Sequence changes in an antibody Fv against a bacterial DUF6434 domain-containing protein

Target, a bacterial DUF6434 domain-containing protein: MEKFDWHKNPIDDYTIITDSYKTTQNVRRYFKSKFGESFKFDRTFMDWMKNATGLTMADAAQEWIRRQASK

Starting Fv, with heavy (HC) and light (LC) chains each numbered sequentially: VH: EVQLVESGGGLVQPGGSLRLSCAASGYTFSKYIIHWVRQAPGKGLEWVGYNFAKSGITNYNEKFKGRFTISSDKSKNTAYLQMNSLRAEDTAVYYCSRYDSQTPREYWGQGTLVTVSS VL: DIQMTQSPSSLSASVGDRVTITCRASQAITYFLAWYQQKPGKAPKLLIYSAGFLATGVPSRFSGSGSGTDFTLTISSLQPEDFATYYCQEIFSFPYTFGQGTKVEIK

A model of the two together, with the target as the first chain:
Amino acid sequence: MEKFDWHKNPIDDYTIITDSYKTTQNVRRYFKSKFGESFKFDRTFMDWMKNATGLTMADAAQEWIRRQASK
Amino acid sequence: EVQLVESGGGLVQPGGSLRLSCAASGYTFSKYIIHWVRQAPGKGLEWVGYNFAKSGITNYNEKFKGRFTISSDKSKNTAYLQMNSLRAEDTAVYYCSRYDSQTPREYWGQGTLVTVSS
Amino acid sequence: DIQMTQSPSSLSASVGDRVTITCRASQAITYFLAWYQQKPGKAPKLLIYSAGFLATGVPSRFSGSGSGTDFTLTISSLQPEDFATYYCQEIFSFPYTFGQGTKVEIK
């Protein structure tokens, strides 16, 4: 049984955020592919991701959208 | 062996309600997303939504305007699609499927037919 | 909603032919695209995910390419079991929409 490799495996909206999650360049590519090359993690969103075990990457994308709307 | 079996389809009058079940076996039910896809006779595929049983997260195609509710019962290894205020255009085969992102593979049920007719 | 348009709607081909099916998104979806195969009376089967990656157990004669708005599914040498309807689907934003399908028939 292979663990999901946050550095190499393709990340899509169905990808489950597990306790093995790490903010890798592959994760940054997912968000840039969704929101454009200007996407950058800030500290609060990075911390939110680390505590998002049990959510999907789609949920993370929605959370980023919510955070942008409240600015 | 991973298996998904849909049930609960049948004939229902417009305005009626029906609950579909997707019984899962052969894997840890709560760790995977179950999504629902439908296909009207002779037509293409349409995404309905999904549920992730471990967290309770559910996401929907907005088209269904609160008429459909997706849920699950971990103790029964079963996902549900509750359909209310049914219309003729809801006539379709309804599939459930499980996606595994680590060894990308989908498992699909055989589908269950819902017919909405007077 | 993102509209996914497949071309052609149907085609006829012989065993051994190279078959190309295209899918165009109404907006950029980068690489968030899947391809499915469906035979009559059966559930769909995932072929390609993330535009170009083969799903487990899918023969290497299937390949996907493209990014942005224009995507292609290629079958390098059509086999008898490949006569089916093919669908693309975007996994970019809710709702995840499918193309209308491309039916591949025996010539």

All structures and binding effects described here are computed rather than measured.

Trial 1. Against the starting design, the combination of HC Gln102 to Ser, LC Phe32 to Ile and LC Tyr96 to His likely loses heavily on binding. Originally, HC Gln102 touches target Phe4, LC Phe32 lies against target Asp12, Tyr30, Ser33 and Lys34, and LC Tyr96 meets target Tyr14 and hydrogen-bonds to target Asp13. The variant cannot be placed reliably. Its shorter side chains may leave gaps, but no single change can be blamed.

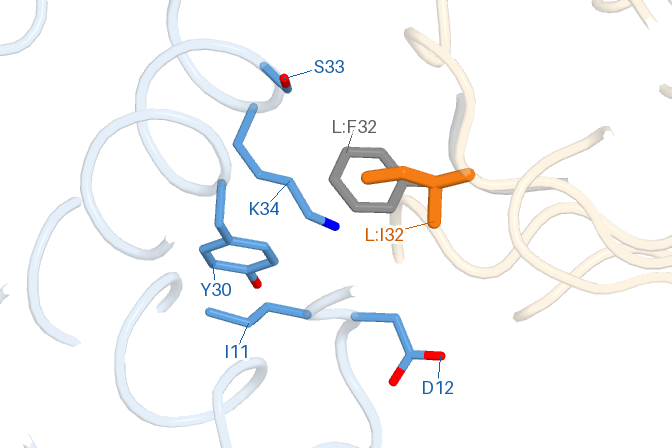
LC Phe32 to Ile on the earlier pose, with the old side chain gray, the new one orange and target residues, including Tyr30 and Lys34, blue. Here and below, any dashes link polar atoms that lie close in one sampled model; some don't hold up in repeat predictions, and the text doesn't count them.

Trial 2. With LC Thr30 to Leu, predicted binding is greatly weakened relative to the running best. This CDR-L1 threonine rests on target Ser33 and hydrogen-bonds to its backbone. Leucine is bulkier and lacks a hydroxyl, which may explain why no dependable pose emerges.

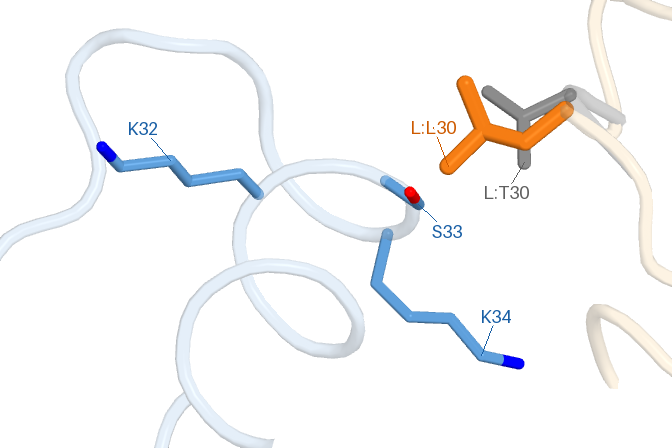
LC Thr30 to Leu on the earlier pose, beside target Ser33.

Trial 3. The LC Tyr31 to Val form is predicted to perform far worse than the running best. The tyrosine also lies against target Ser33. The variant's placement is uncertain, but a short, branched valine probably cannot replace the ring's broad surface.

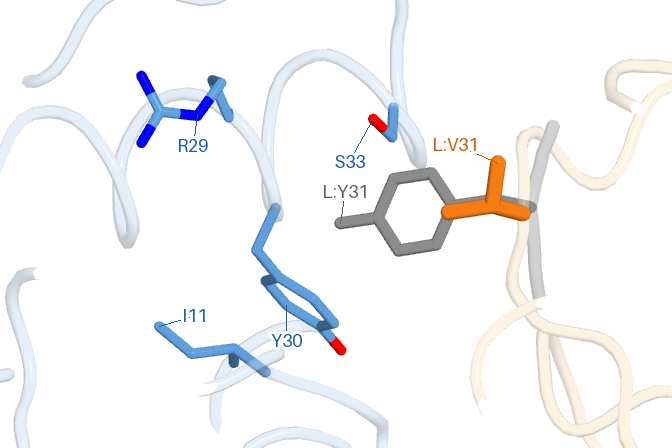
LC Tyr31 to Val on the earlier pose, near target Ile11 and Ser33.

Trial 4. Against the running best, combining HC Tyr50 to Glu, LC Tyr49 to Phe and LC Ser93 to Ile likely loses on binding by a wide margin. HC Tyr50 contacts target Tyr14 and hydrogen-bonds to target Thr56, framework LC Tyr49 covers target Pro10, and LC Ser93 grazes target Lys34. No reliable complex results. Glutamate might be repelled by nearby target Asp59, although its effect is not isolated.

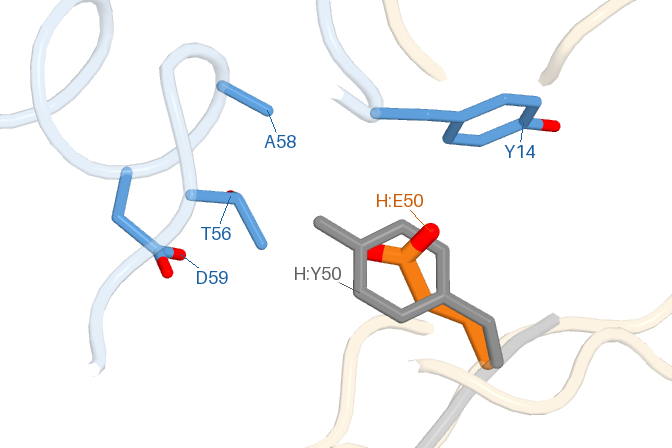
HC Tyr50 to Glu on the earlier pose, near target Tyr14, Thr56 and Asp59.

Trial 5. With HC Ser101 to Arg, predicted binding improves relative to the running best. The CDR-H3 serine only brushes target Phe4 and Thr15, whereas arginine reaches target Tyr14 and forms a salt bridge with target Asp12. Its length and complementary charge plausibly supply the gain. The change is carried forward.

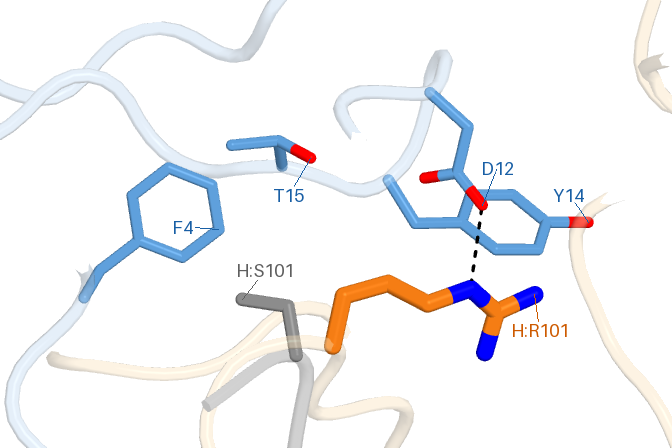
HC Ser101 to Arg, with target Phe4, Asp12, Tyr14 and Thr15.

Trial 6. The form with HC Ile33 to Pro, HC Arg101 to Ser and HC Pro104 to Asn is predicted to perform better than the running best. Proline in CDR-H1 keeps contact with target Thr56 but gives up target Tyr14 and Ile16. The salt bridge disappears, and HC position 104 makes no lasting contact before or after. Elsewhere, HC Tyr32 gains target Ile16, HC Phe52 gains target Thr56, and LC Tyr31 hydrogen-bonds to the backbone of target Ile11. Exchanging prolines may reshape the loops enough to outweigh the losses. All three changes are kept.

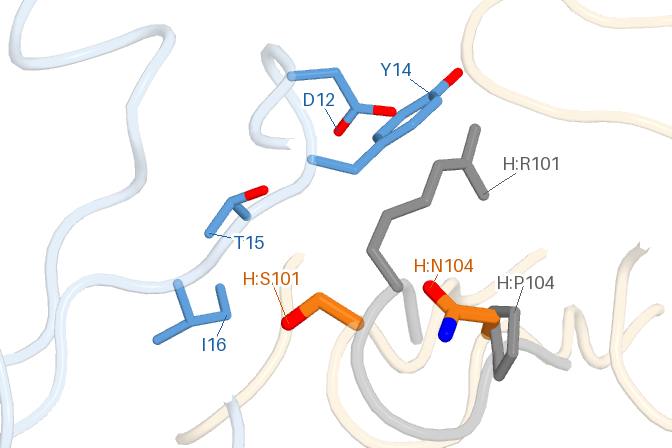
HC Arg101 to Ser and HC Pro104 to Asn, with target Asp12, Tyr14 and Ile16.

Trial 7. Against the running best, LC Phe32 to Tyr likely loses on binding. The ring retains target Asp12, Tyr30 and Ser33 but leaves Lys34, while neighboring LC Tyr31 loses its hold on target Ile11 and Ser33. The added hydroxyl seems to disturb a close fit.

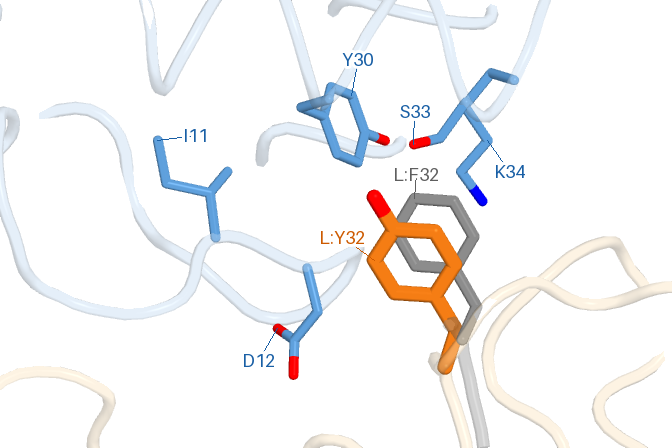
LC Phe32 to Tyr, with target Asp12, Tyr30, Ser33 and Lys34.

Trial 8. With HC Tyr99 to Leu, HC Ser101 to Ile and LC Thr30 to Arg, computed binding is much weaker than for the running best. The changes remove a ring from target Tyr14, enlarge a serine that skims the same area, and replace the threonine bonded to target Ser33. Any of these could matter, and there is no trustworthy pose to distinguish them.

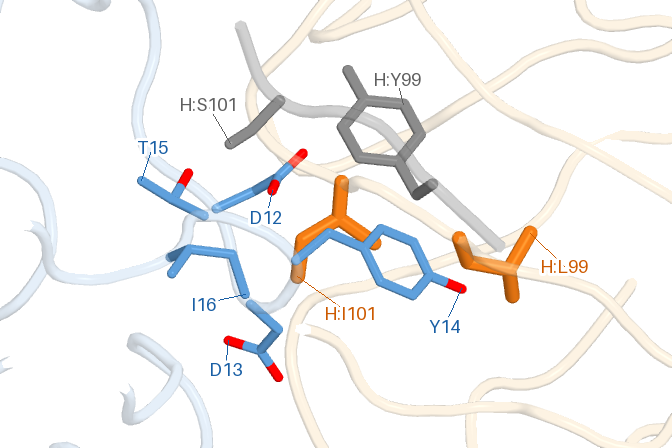
HC Ser101 to Ile and HC Tyr99 to Leu on the earlier pose, near target Tyr14 and Ile16.

Trial 9. The LC Phe92 to Tyr form is expected to perform on a par with the running best. This CDR-L3 residue keeps its backbone hydrogen bond to target Lys34 and trades packing against that lysine for a hydrogen bond to the lysine's backbone. The exchange appears even, and phenylalanine stays.

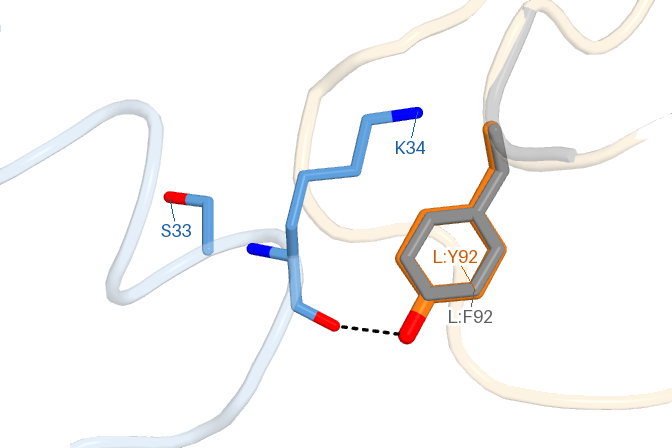
LC Phe92 to Tyr, with target Ser33 and Lys34.

Trial 10. Against the running best, the set of HC Ser55 to Gly, HC Asn59 to Thr and LC Ser50 to Gln likely loses on binding. HC position 55 stays marginal near target Leu55, and HC position 59 loses a faint contact with target Asp59. LC Gln50 keeps target Pro10 and adds hydrogen bonds to target Asp12 and the Ile11 backbone, while LC Tyr31 shifts its bond from that backbone to target Ser33. HC Ile57 also gains target Leu55. These contacts do not readily explain the loss.

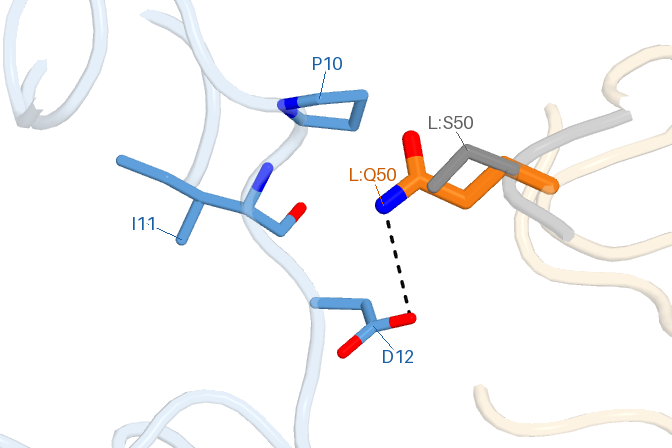
LC Ser50 to Gln, with target Pro10, Ile11 and Asp12.

Trial 11. With HC Phe52 to Gly, modelled binding improves relative to the running best. The CDR-H2 ring lies across target Gly54, Leu55 and Thr56, whereas glycine makes no persistent contact, and HC Lys54 also leaves target Gly54. Lost contacts do not explain the gain, but removing bulk may let the Fv settle more favorably. The change is carried forward.

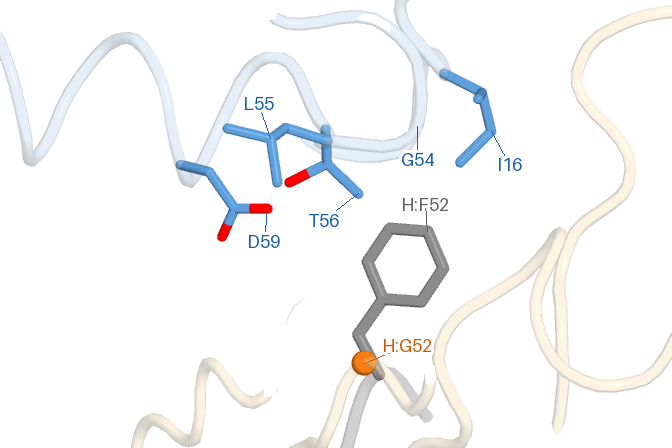
HC Phe52 to Gly, with target Gly54, Leu55 and Thr56.

Trial 12. The HC Ile57 to Ser form is predicted to perform worse than the running best. This CDR-H2 isoleucine now rests against target Asp59, which serine scarcely reaches. Size appears to count for more than polarity here, even beside an acidic residue.

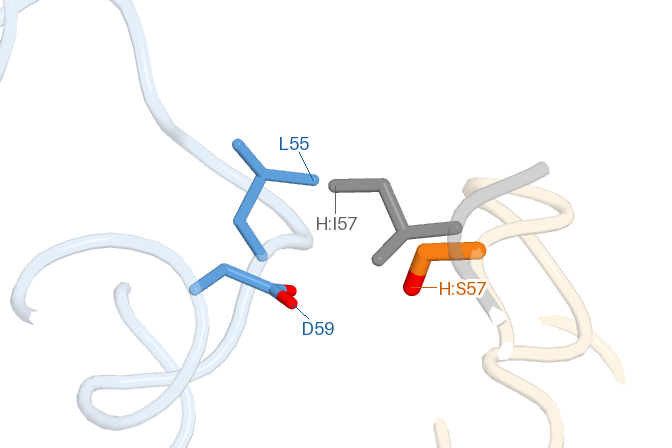
HC Ile57 to Ser, with target Leu55 and Asp59.

Trial 13. Against the running best, LC Phe94 to Lys likely loses heavily on binding. The CDR-L3 phenylalanine leans on target Gln62, and the variant has no well-defined pose. A flexible, charged chain is probably a poor substitute for the flat ring.

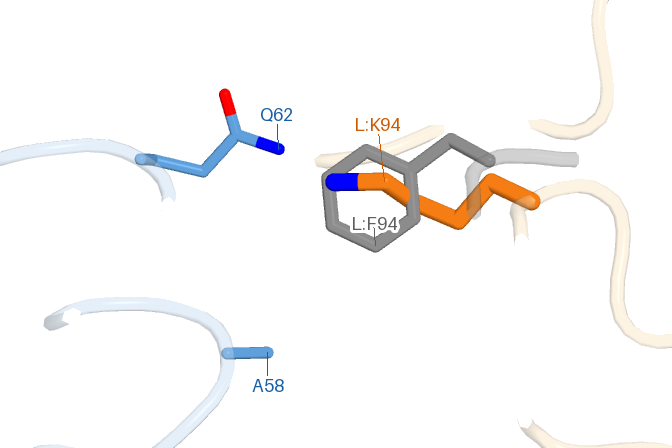
LC Phe94 to Lys, with target Ala58 and Gln62.

Trial 14. With LC Ser50 to Lys, predicted binding falls far below that of the running best. The small CDR-L2 serine fits against target Pro10. The variant cannot be positioned with confidence, but lysine may crowd this site despite the opposite charge of nearby target Asp12.

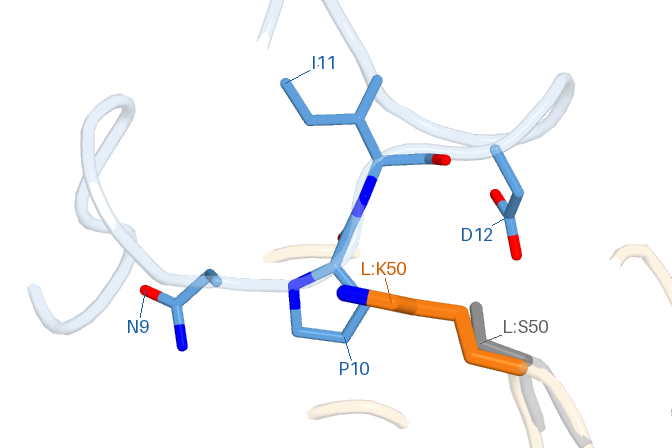
LC Ser50 to Lys on the earlier pose, near target Pro10 and Asp12.

Trial 15. The LC Phe94 to Asn form is expected to perform far worse than the running best. Contact with target Gln62 vanishes, and LC Tyr31 no longer presses on target Ser33. New contacts from HC Pro33 to target Ile16 and from HC Tyr50 to target Thr56 do not compensate. Together with trial 13, this suggests a need for a large nonpolar side chain.

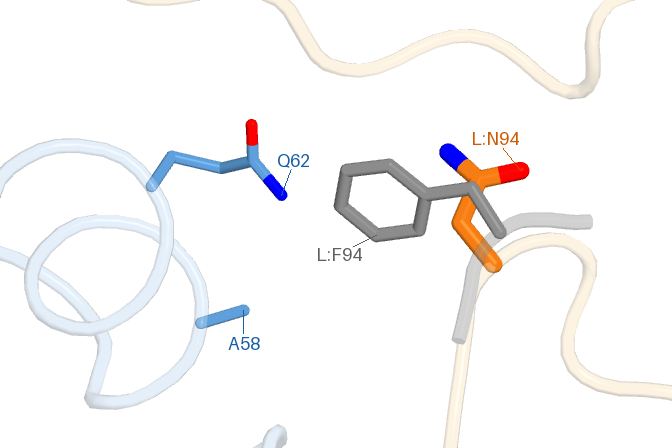
LC Phe94 to Asn, with target Ala58 and Gln62.

Trial 16. Against the running best, combining HC Lys54 to Tyr, LC Phe53 to Val and LC Ile91 to Thr likely loses on binding by a large margin. HC Lys54 only skims target Thr53 and Gly54, but LC Phe53 covers target Pro10, and LC Ile91 lies against target Asp13 and Tyr14 while its backbone bonds to target Lys34. Reduced LC packing is a plausible cause, though the pose is unresolved and the effects cannot be separated.

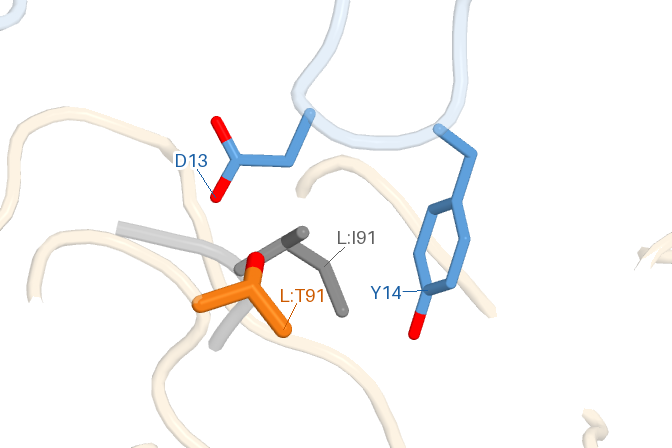
LC Ile91 to Thr, with target Asp13 and Tyr14.

The best design comes from trial 11 and is predicted to bind far better than the start. Its net changes are HC Ile33 to Pro, HC Phe52 to Gly and HC Pro104 to Asn.

Final sequence: VH: EVQLVESGGGLVQPGGSLRLSCAASGYTFSKYPIHWVRQAPGKGLEWVGYNGAKSGITNYNEKFKGRFTISSDKSKNTAYLQMNSLRAEDTAVYYCSRYDSQTNREYWGQGTLVTVSS VL: DIQMTQSPSSLSASVGDRVTITCRASQAITYFLAWYQQKPGKAPKLLIYSAGFLATGVPSRFSGSGSGTDFTLTISSLQPEDFATYYCQEIFSFPYTFGQGTKVEIK

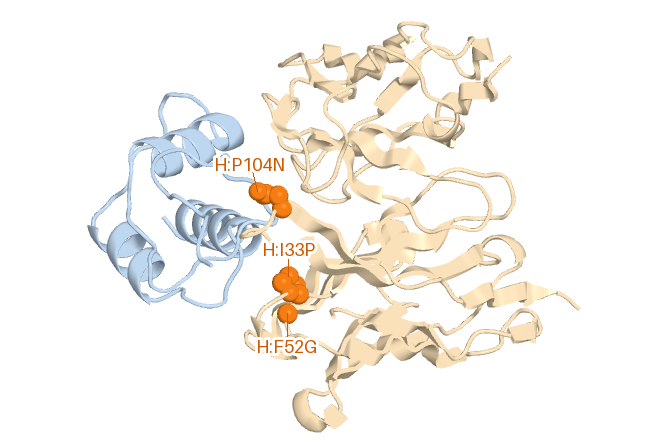
The final complex, with the target pale blue, the binder pale orange and side chains that differ from the start as orange spheres.

The predictions favor an aromatic LC surface: Phe32 against target Asp12, Tyr30, Ser33 and Lys34, Tyr31 at target Ile11 and Ser33, and Phe94 on target Gln62. They also favor small hydroxyl-bearing residues at LC positions 30 and 50 and nonpolar bulk at HC position 57, while LC position 92 accepts phenylalanine or tyrosine. In the final model, HC His35, HC Tyr99, LC Ile91 and LC Tyr96 surround target Tyr14, and LC Tyr49 and Phe53 flank target Pro10, although none is tested alone.

On the HC, the predictions prefer Gly52 and the combination of Pro33, Asn104 and Ser101, which ends up hydrogen-bonded to the backbone of target Ile16. They disfavor polar replacements for LC Phe94, an added hydroxyl on LC Phe32, leucine at LC position 30, valine at LC position 31 and lysine at LC position 50. Extra contacts alone do not ensure stronger predicted binding.